Mutational Study of a Minibinder Against a TsaA-like Domain-containing Protein

The target is the TsaA-like domain-containing protein from Methanocorpusculum.

Target sequence: MAELCMNCVPIGFVSSPFKTREDAPKQGRHTDELSIITLEPAYQEAAEGLCIGDDLFVFCWFDRSDRTVLKSRRPGEEQKPPRGIFSNRSPNRPNPIALTLVKLVNIEGSILTVQGLEALDQTPVVDIKPYSEGIDTPRNG

Starting minibinder sequence: MKYAKPILEAVRKARAKLGPDIRFAQEKVEAEGVRFTVGVLRNRFSSGELFYVYVILVNGKGIAVTAEYDREPTDEDARELIRRLEEKLQ

Predicted structure:
């Protein structure tokens, strides 16, 4: 059986003050920092219906990640065996998709201004989806 | 316009930080007890076309204004954006 290879094109790019991982906020102290997602003009129409104040899932491709990783340790678990990578959120994984929940602060044309995106400058964006409480809230248990 | 001068100075500072390795710069400013974050972007689309952005955020209030330009934006562009911001604050 031939191996399936899927095409994924960037829909836009991140502009942020974070040039290396050391520059990025380590936790919620980044609330004052802005990031801009600039959509390519071909995808600007896809942003119709987004509203200021929306919570959005942003899917970034971390293009400098190690894609051979199938197991990793969580931070603070250095004394434990590594876990399968699907039980971790590390960007070092077979497809280095980073999932971040952000707040849409402003949108004008192809320019989305967001807070909470901890991606490095020039990170490709591959998709955006709205957070929906009815869909994304965990079920009982 | 009580915020205009400090915000314009923040725009100038952010704009002055831009260079070959810095495409997006931010400055924080406080005026009259209100905190702002100002951002200036110079970048290219995949086509190679240059574009520029000014952004002003009122921290803690969820109020922001942005504008995009196809040529290097000026102090007067920033003043116009500040006028839009002040209208939202009324």

All structures and binding outcomes described here are computed from models of the target and binder together; none has been measured.

1. The first mutant adds p.Thr37Tyr on strand 2 and p.Val55Gln on strand 3 to the starting design, which serves as the first current lead. The pair is predicted to be binding-neutral. In the lead, both binder residues pack on the target's Leu34. Tyr37 keeps that contact and reaches the target's Asp32, while Gln55 exchanges it for packing on Ile36 and Thr113, with a hydrogen bond to Thr113. Nearby losses may offset these gains: binder Gln26 no longer packs on Leu34, and binder Thr66 loses its hydrogen bond to Glu108. The lead is unchanged.

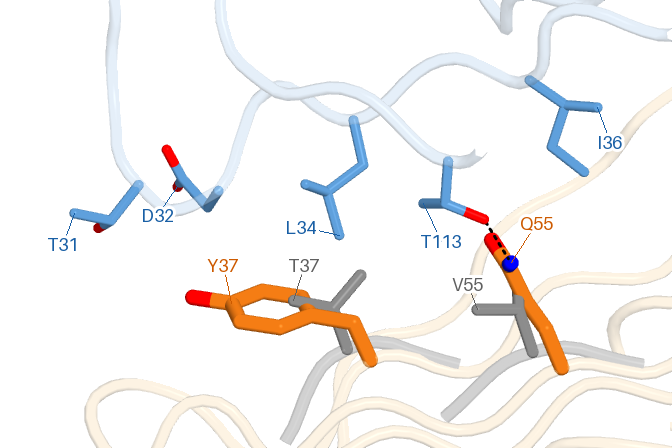
p.Thr37Tyr and p.Val55Gln, with old side chains in gray, new ones in orange and target residues, including Asp32, Leu34, Ile36 and Thr113, in blue. In every panel, a dashed line is a polar contact in that particular model; the description keeps to bonds found in a majority of the models.

2. The next mutant carries p.Phe24Tyr on strand 1 and p.Phe45Tyr on strand 2. For this binder, the two mutations are predicted to help binding, by a plain margin. Phe24 packs on the target's Ser15, Ser16, Pro17 and Ile36; Tyr24 keeps all but Pro17, and its backbone now hydrogen-bonds to Lys19. Tyr45 keeps the packing of Phe45 on the target's Thr38 and Pro41 and adds a hydrogen bond to Ser110. Aromatic rings with some added polarity may suit this mixed surface, though the two contributions are not separated. This mutant becomes the current lead.

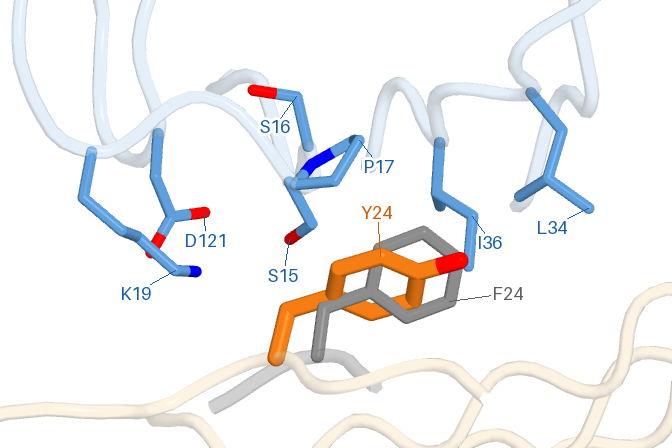
p.Phe24Tyr beside the target's Ser15, Ser16, Pro17, Lys19 and Ile36.

3. This mutant combines p.Tyr45Phe on strand 2 with p.Ser46Arg in the adjoining loop. Relative to the current lead, the pair is predicted to leave complex formation with the target unaffected. Phe45 gives up the hydrogen bond to the target's Ser110 but still packs on Thr38 and Pro41, now also on Glu40. Ser46 bonds to the target's Glu40 through both backbone and side chain; Arg46 keeps the backbone bond and packs on Glu40. The retained aromatic packing may explain the tolerance at position 45. The lead stays in place.

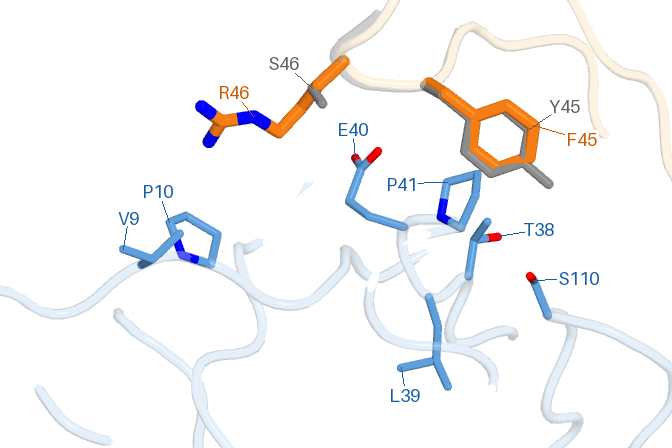
p.Tyr45Phe and p.Ser46Arg beside the target's Thr38, Glu40, Pro41 and Ser110.

4. Here p.Tyr24Val on strand 1 is paired with p.Val65Gln on strand 4. The predicted binding outlook is strongly negative. Tyr24 packs on the target's Ser15, Ser16 and Ile36 and makes a backbone hydrogen bond to Lys19, whereas Val65 only grazes Asn106. The model finds no reliable arrangement for the mutant, so its new contacts cannot be read. Loss of the aromatic ring is a plausible cause, but the second mutation may share the blame. The lead is retained.

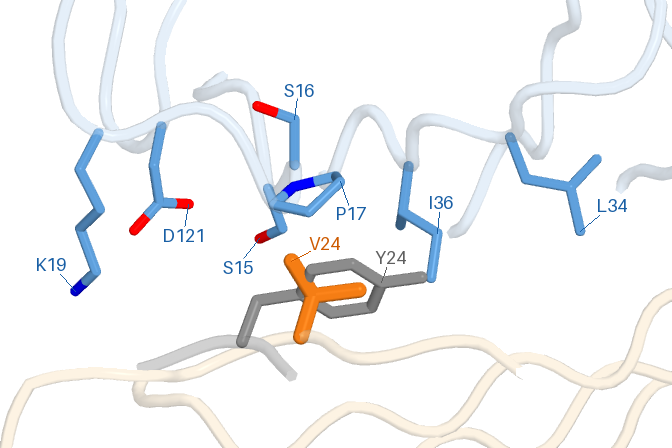
p.Tyr24Val beside the target's Ser15, Ser16, Lys19 and Ile36.

5. This mutant carries p.Leu57Ala on strand 3 and p.Thr66Ser on strand 4. With both installed, the binder is predicted to prove equivalent to the lead. Ala57, though smaller, still packs on the target's Leu34. Thr66 hydrogen-bonds to the target's Asn106 and Glu108; Ser66 keeps Glu108, adding a backbone bond to it, but loses Asn106. Serine retains a hydroxyl, which may be why the change is tolerated. The lead does not change.

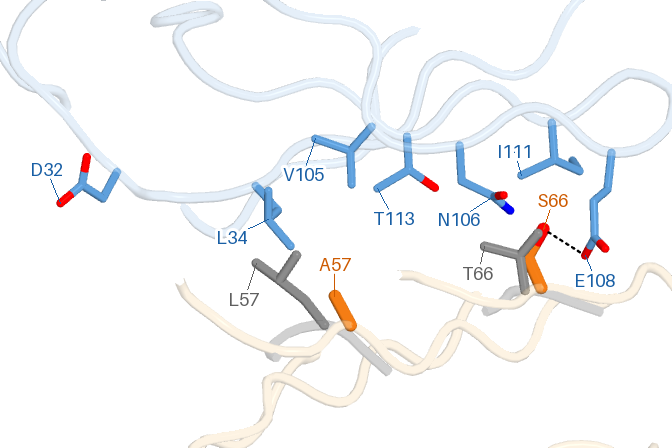
p.Leu57Ala and p.Thr66Ser beside the target's Leu34, Asn106 and Glu108.

6. The mutations are p.Thr37Glu and p.Tyr45Arg, both on strand 2. Together they are predicted to reduce affinity for the target, clearly but not drastically. Glu37 still packs on the target's Leu34, yet lies close to Glu33, which has the same charge. Arg45 keeps the hydrogen bond to the target's Ser110 but loses the packing of Tyr45 on Thr38 and Pro41. Charge repulsion and the missing aromatic contact may both contribute. The lead remains as it was.

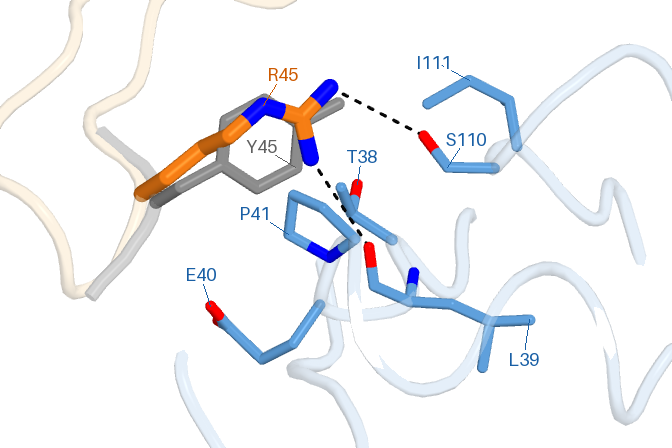
p.Tyr45Arg beside the target's Thr38, Pro41 and Ser110.

7. Two more strand 2 mutations, p.Leu41His and p.Tyr45Asn, are made together. They are predicted to be a large loss for binding. Leu41 packs on the target's Ser15 and Ile36, and Tyr45 packs on Thr38 and Pro41 while hydrogen-bonding to Ser110. No dependable pose emerges for the mutant. Exchanging a nonpolar side chain and an aromatic one for more polar residues probably weakens this face, but the share of each is unknown. The lead is kept.

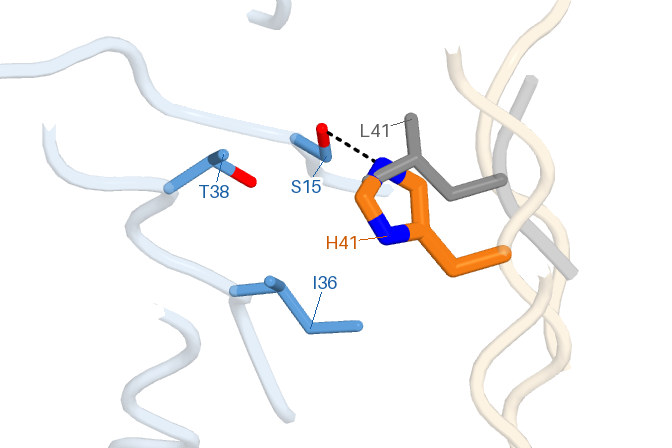
p.Leu41His beside the target's Ser15, Ile36 and Thr38.

8. This mutant joins p.Tyr24Ser on strand 1 to p.Arg84Lys on helix 2. For this binder, the pair is predicted to hinder binding, by a plain margin. Ser24 keeps the backbone hydrogen bond to the target's Lys19, and its side chain bonds to Lys19, Asp121 and the backbone of Ser16, but the packing of Tyr24 on Ser15, Ser16 and Ile36 is gone. Lys84 loses the salt bridge that Arg84 makes with the target's Glu108. The new polar contacts apparently do not compensate for these losses. The lead still stands.

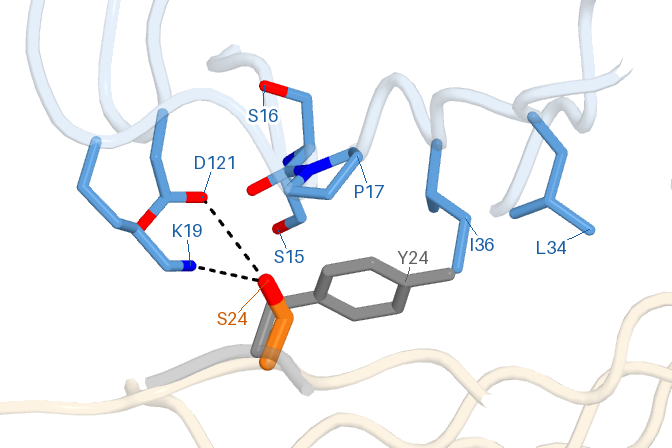
p.Tyr24Ser beside the target's Ser16, Lys19, Ile36 and Asp121.

9. The mutations here are p.Leu41Ile on strand 2 and p.Ser47Asn in the following loop. Relative to the current lead, they are predicted to favor complex formation with the target strongly. Ile41 packs on the target's Ser15 and Ile36, just as Leu41 does, and residue 47 has no steady target contact before or after. Elsewhere, binder Asn43 gains a hydrogen bond to the target's Gln122, while binder Thr66 loses one to Glu108. These contacts do not account for so large a gain, nor show which mutation matters. This mutant becomes the current lead.

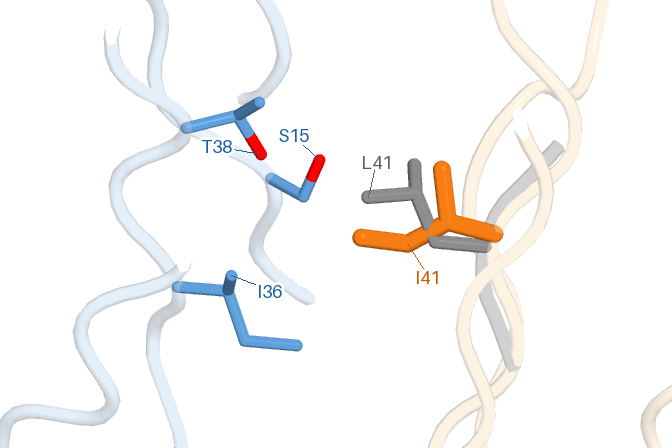
p.Leu41Ile beside the target's Ser15, Ile36 and Thr38.

10. Strand 2 now receives p.Asn43Leu and p.Tyr45Lys. The predicted binding outlook is strongly negative. Asn43 hydrogen-bonds to the target's Gln122, a bond that leucine's nonpolar side chain cannot make. Tyr45 packs on the target's Thr38 and Pro41 and bonds to Ser110; lysine brings a charge but no ring. The mutant has no trustworthy modelled pose, so the damage cannot be divided between the positions. The lead carries on unchanged.

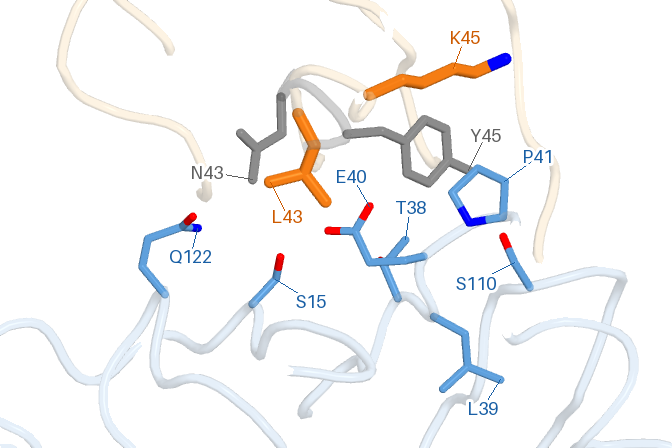
p.Asn43Leu and p.Tyr45Lys laid onto the earlier design's pose, beside the target's Thr38, Pro41, Ser110 and Gln122.

11. This mutant has p.Tyr24Trp on strand 1 and p.Gly62Val on strand 4. With both installed, the binder is predicted to prove far inferior. Tyr24 packs on the target's Ser15, Ser16 and Pro17 and makes a backbone hydrogen bond to Lys19; Trp24 retains only Pro17. Val62 packs on the target's Val105, which Gly62 merely brushes. Binder Lys28 also loses its salt bridge with the target's Glu33. The larger tryptophan may fit poorly here, although Val62 could also disturb the interface. The lead is not replaced.

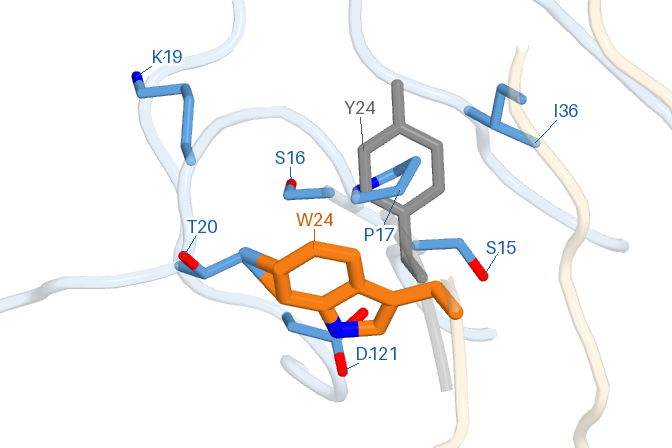
p.Tyr24Trp beside the target's Ser15, Ser16, Pro17 and Lys19.

12. Here p.Tyr45Met on strand 2 accompanies p.Val55Gly on strand 3. The two substitutions are predicted to reduce affinity for the target greatly. Met45 packs on the target's Thr38, Glu40 and Pro41 but loses the hydrogen bond to Ser110. Val55 packs on the target's Leu34 and Ile36; Gly55 scarcely meets Leu34. Losing the ring at 45 and the nonpolar side chain at 55 may both be costly. The lead holds.

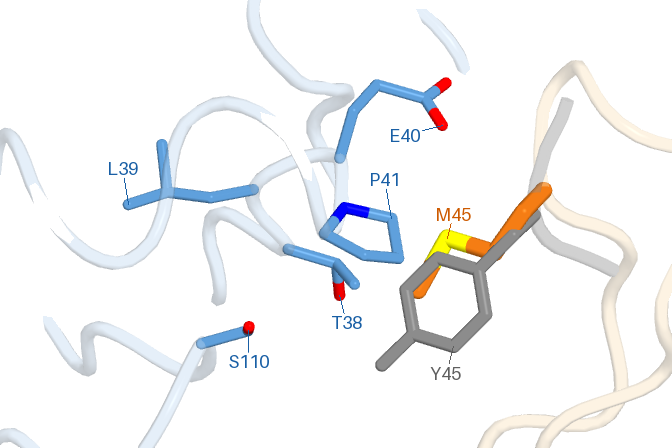
p.Tyr45Met beside the target's Thr38, Glu40, Pro41 and Ser110.

13. Strand 4 takes p.Ala64Tyr and p.Thr66Ser. The pair is predicted to be binding-neutral. Ala64 lightly touches the target's Val105, Asn106 and Thr113; Tyr64 packs on all three and on Leu34, with a hydrogen bond to Gln115. Ser66 keeps the hydrogen bond to the target's Asn106 but loses the one to Thr113 and the packing on Ile111. The larger contact at 64 may be offset by the losses at 66. The lead is unaltered.

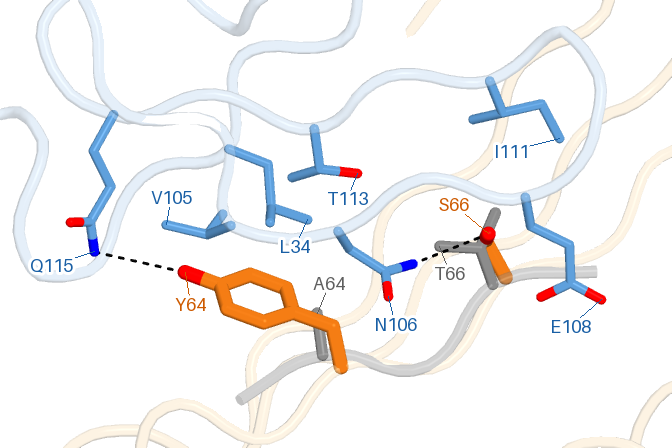
p.Ala64Tyr and p.Thr66Ser beside the target's Leu34, Asn106, Ile111, Thr113 and Gln115.

14. The next mutations are p.Ser46Ala in the loop after strand 2 and p.Leu57Arg on strand 3. For this binder, they are predicted to hinder binding, by a plain margin. Ala46 keeps the backbone hydrogen bond to the target's Glu40 but not the side-chain bond of Ser46. Arg57 still packs on the target's Leu34 and hydrogen-bonds to Gln115 and the backbone of Asp32. Placing a charge against nonpolar Leu34 may outweigh those bonds, though Ala46 may also contribute. The lead persists.

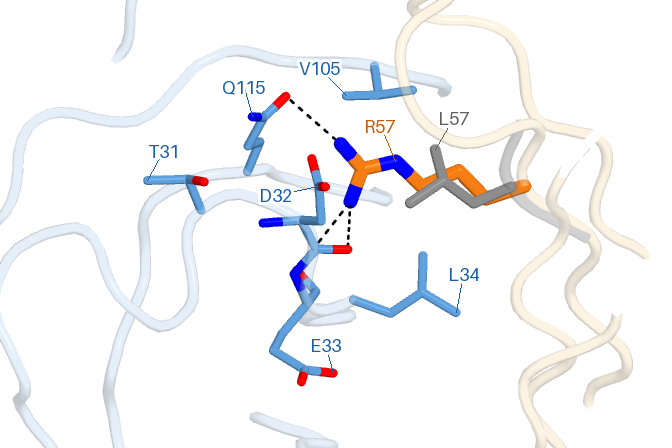
p.Leu57Arg beside the target's Asp32, Leu34 and Gln115.

15. This mutant carries p.Lys28Arg on strand 1 and p.Thr37Tyr on strand 2. Relative to the current lead, the pair is predicted to disfavor complex formation with the target strongly. Lys28 forms a salt bridge with the target's Glu33, and Thr37 packs on Leu34. No reliable pose is obtained for the mutant. Arginine keeps the positive charge, so charge alone does not explain the drop, and the cause remains open. The lead is carried forward.

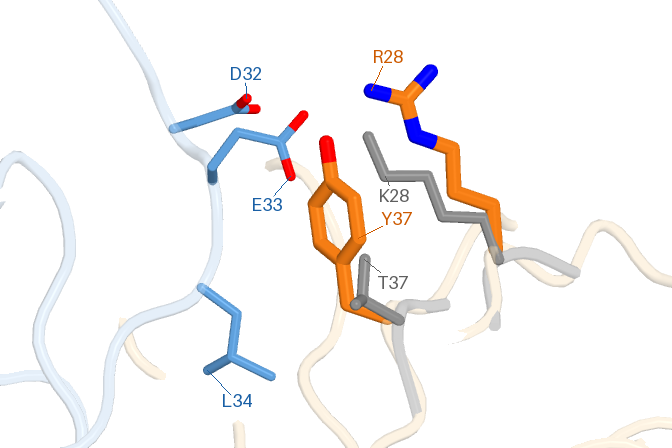
p.Lys28Arg and p.Thr37Tyr laid onto the earlier design's pose, beside the target's Asp32, Glu33 and Leu34.

16. Here p.Gln26Ser on strand 1 is combined with p.Leu85Phe on helix 2. The predicted binding outlook is negative, by a plain margin. Gln26 packs on the target's Pro17 and hydrogen-bonds to Glu33; Ser26 has no lasting contact with the target. Residue 85 has none before or after. The shorter serine probably cannot replace glutamine's contacts, although an indirect effect of Phe85 is not excluded. The lead remains.

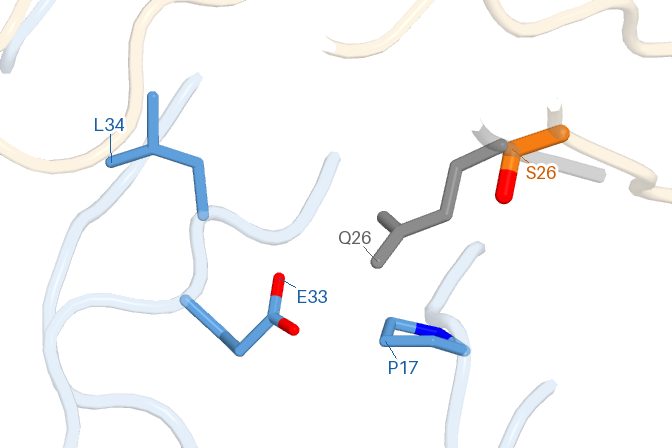
p.Gln26Ser beside the target's Pro17, Glu33 and Leu34.

17. Strand 4 receives p.Ile63Trp and p.Glu68Ser. With both installed, the binder is predicted to prove equivalent to the lead. Trp63, like Ile63, only skims the target's Val105. Glu68 packs on the target's Ile111, while Ser68 meets it only lightly. Binder Thr66 gains a hydrogen bond to the target's Glu108 but loses its packing on Ile111. The modest contacts at both mutated positions may explain the small effect. The lead is left alone.

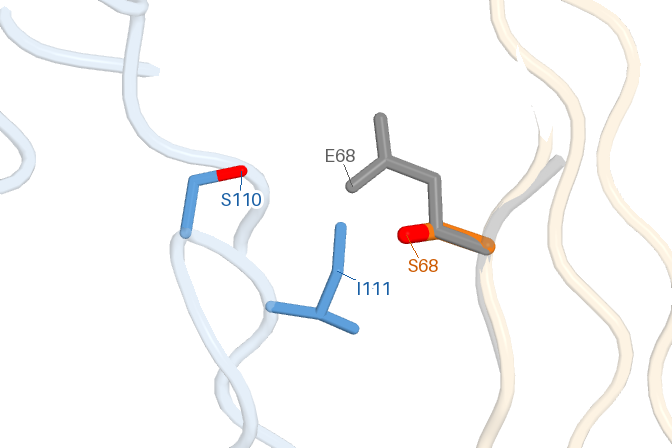
p.Glu68Ser beside the target's Ser110 and Ile111.

18. This mutant places p.Tyr24Glu on strand 1 and p.Gly62Arg on strand 4. The substitutions are predicted to reduce affinity for the target greatly. Glu24 packs on the target's Ser15 and Phe18, losing Ser16, Pro17 and the backbone hydrogen bond to Lys19. Arg62 packs on the target's Lys103 and Val105 and bonds to Gln115, but sits near the like charge of Lys103. The whole pose shifts. Loss of the ring at 24 and repulsion at 62 may both contribute. The lead is not displaced.

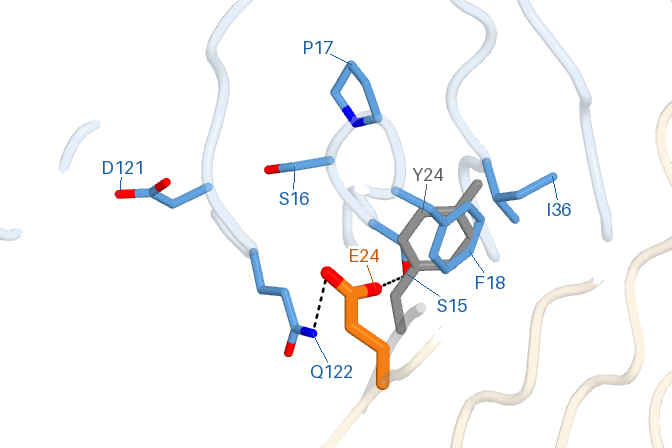
p.Tyr24Glu beside the target's Ser15, Ser16, Pro17 and Phe18.

The overall best is therefore the mutant from the ninth paragraph. It differs from the starting design by p.Phe24Tyr, p.Leu41Ile, p.Phe45Tyr and p.Ser47Asn, and is predicted to bind far better.

Final binder sequence: MKYAKPILEAVRKARAKLGPDIRYAQEKVEAEGVRFTVGVIRNRYSNGELFYVYVILVNGKGIAVTAEYDREPTDEDARELIRRLEEKLQ

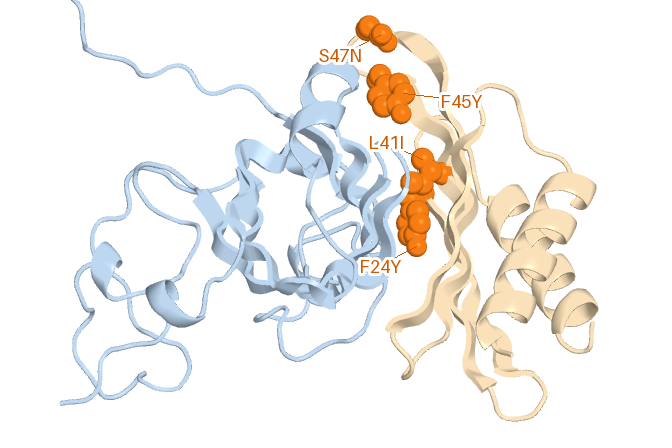
The whole final complex, with the target in pale blue, the binder in pale orange and the side chains that differ from the start as orange spheres.

What this target wants from a binder

The predictions favor an aromatic residue of the right size at binder position 24, against the target's Ser15, Ser16 and Pro17. Tyrosine is the best choice seen; valine, serine, tryptophan and glutamate all accompany losses, though always beside a second mutation. Position 45, facing the target's Thr38, Pro41 and Ser110, also favors an aromatic ring. Phenylalanine appears tolerated in place of tyrosine, while arginine, asparagine, lysine and methionine all appear in weaker mutants.

Position 41 favors a nonpolar side chain against the target's Ser15 and Ile36, with isoleucine in the best design and histidine in a much weaker one. Around the target's Leu34, the predictions advise against glutamate at 37, near Glu33, and arginine at 57; alanine at 57 seems acceptable. At 55, valine or glutamine looks safer than glycine.

Polar contacts matter too. Keeping Gln26, Lys28, Asn43 and Arg84 is the cautious choice, since each mutant that changes one is predicted to be weaker. Positions 66 and 68 appear more forgiving, both accepting serine. Because the mutations were made in pairs, all of this is guidance from predictions, not proof of what any single residue contributes.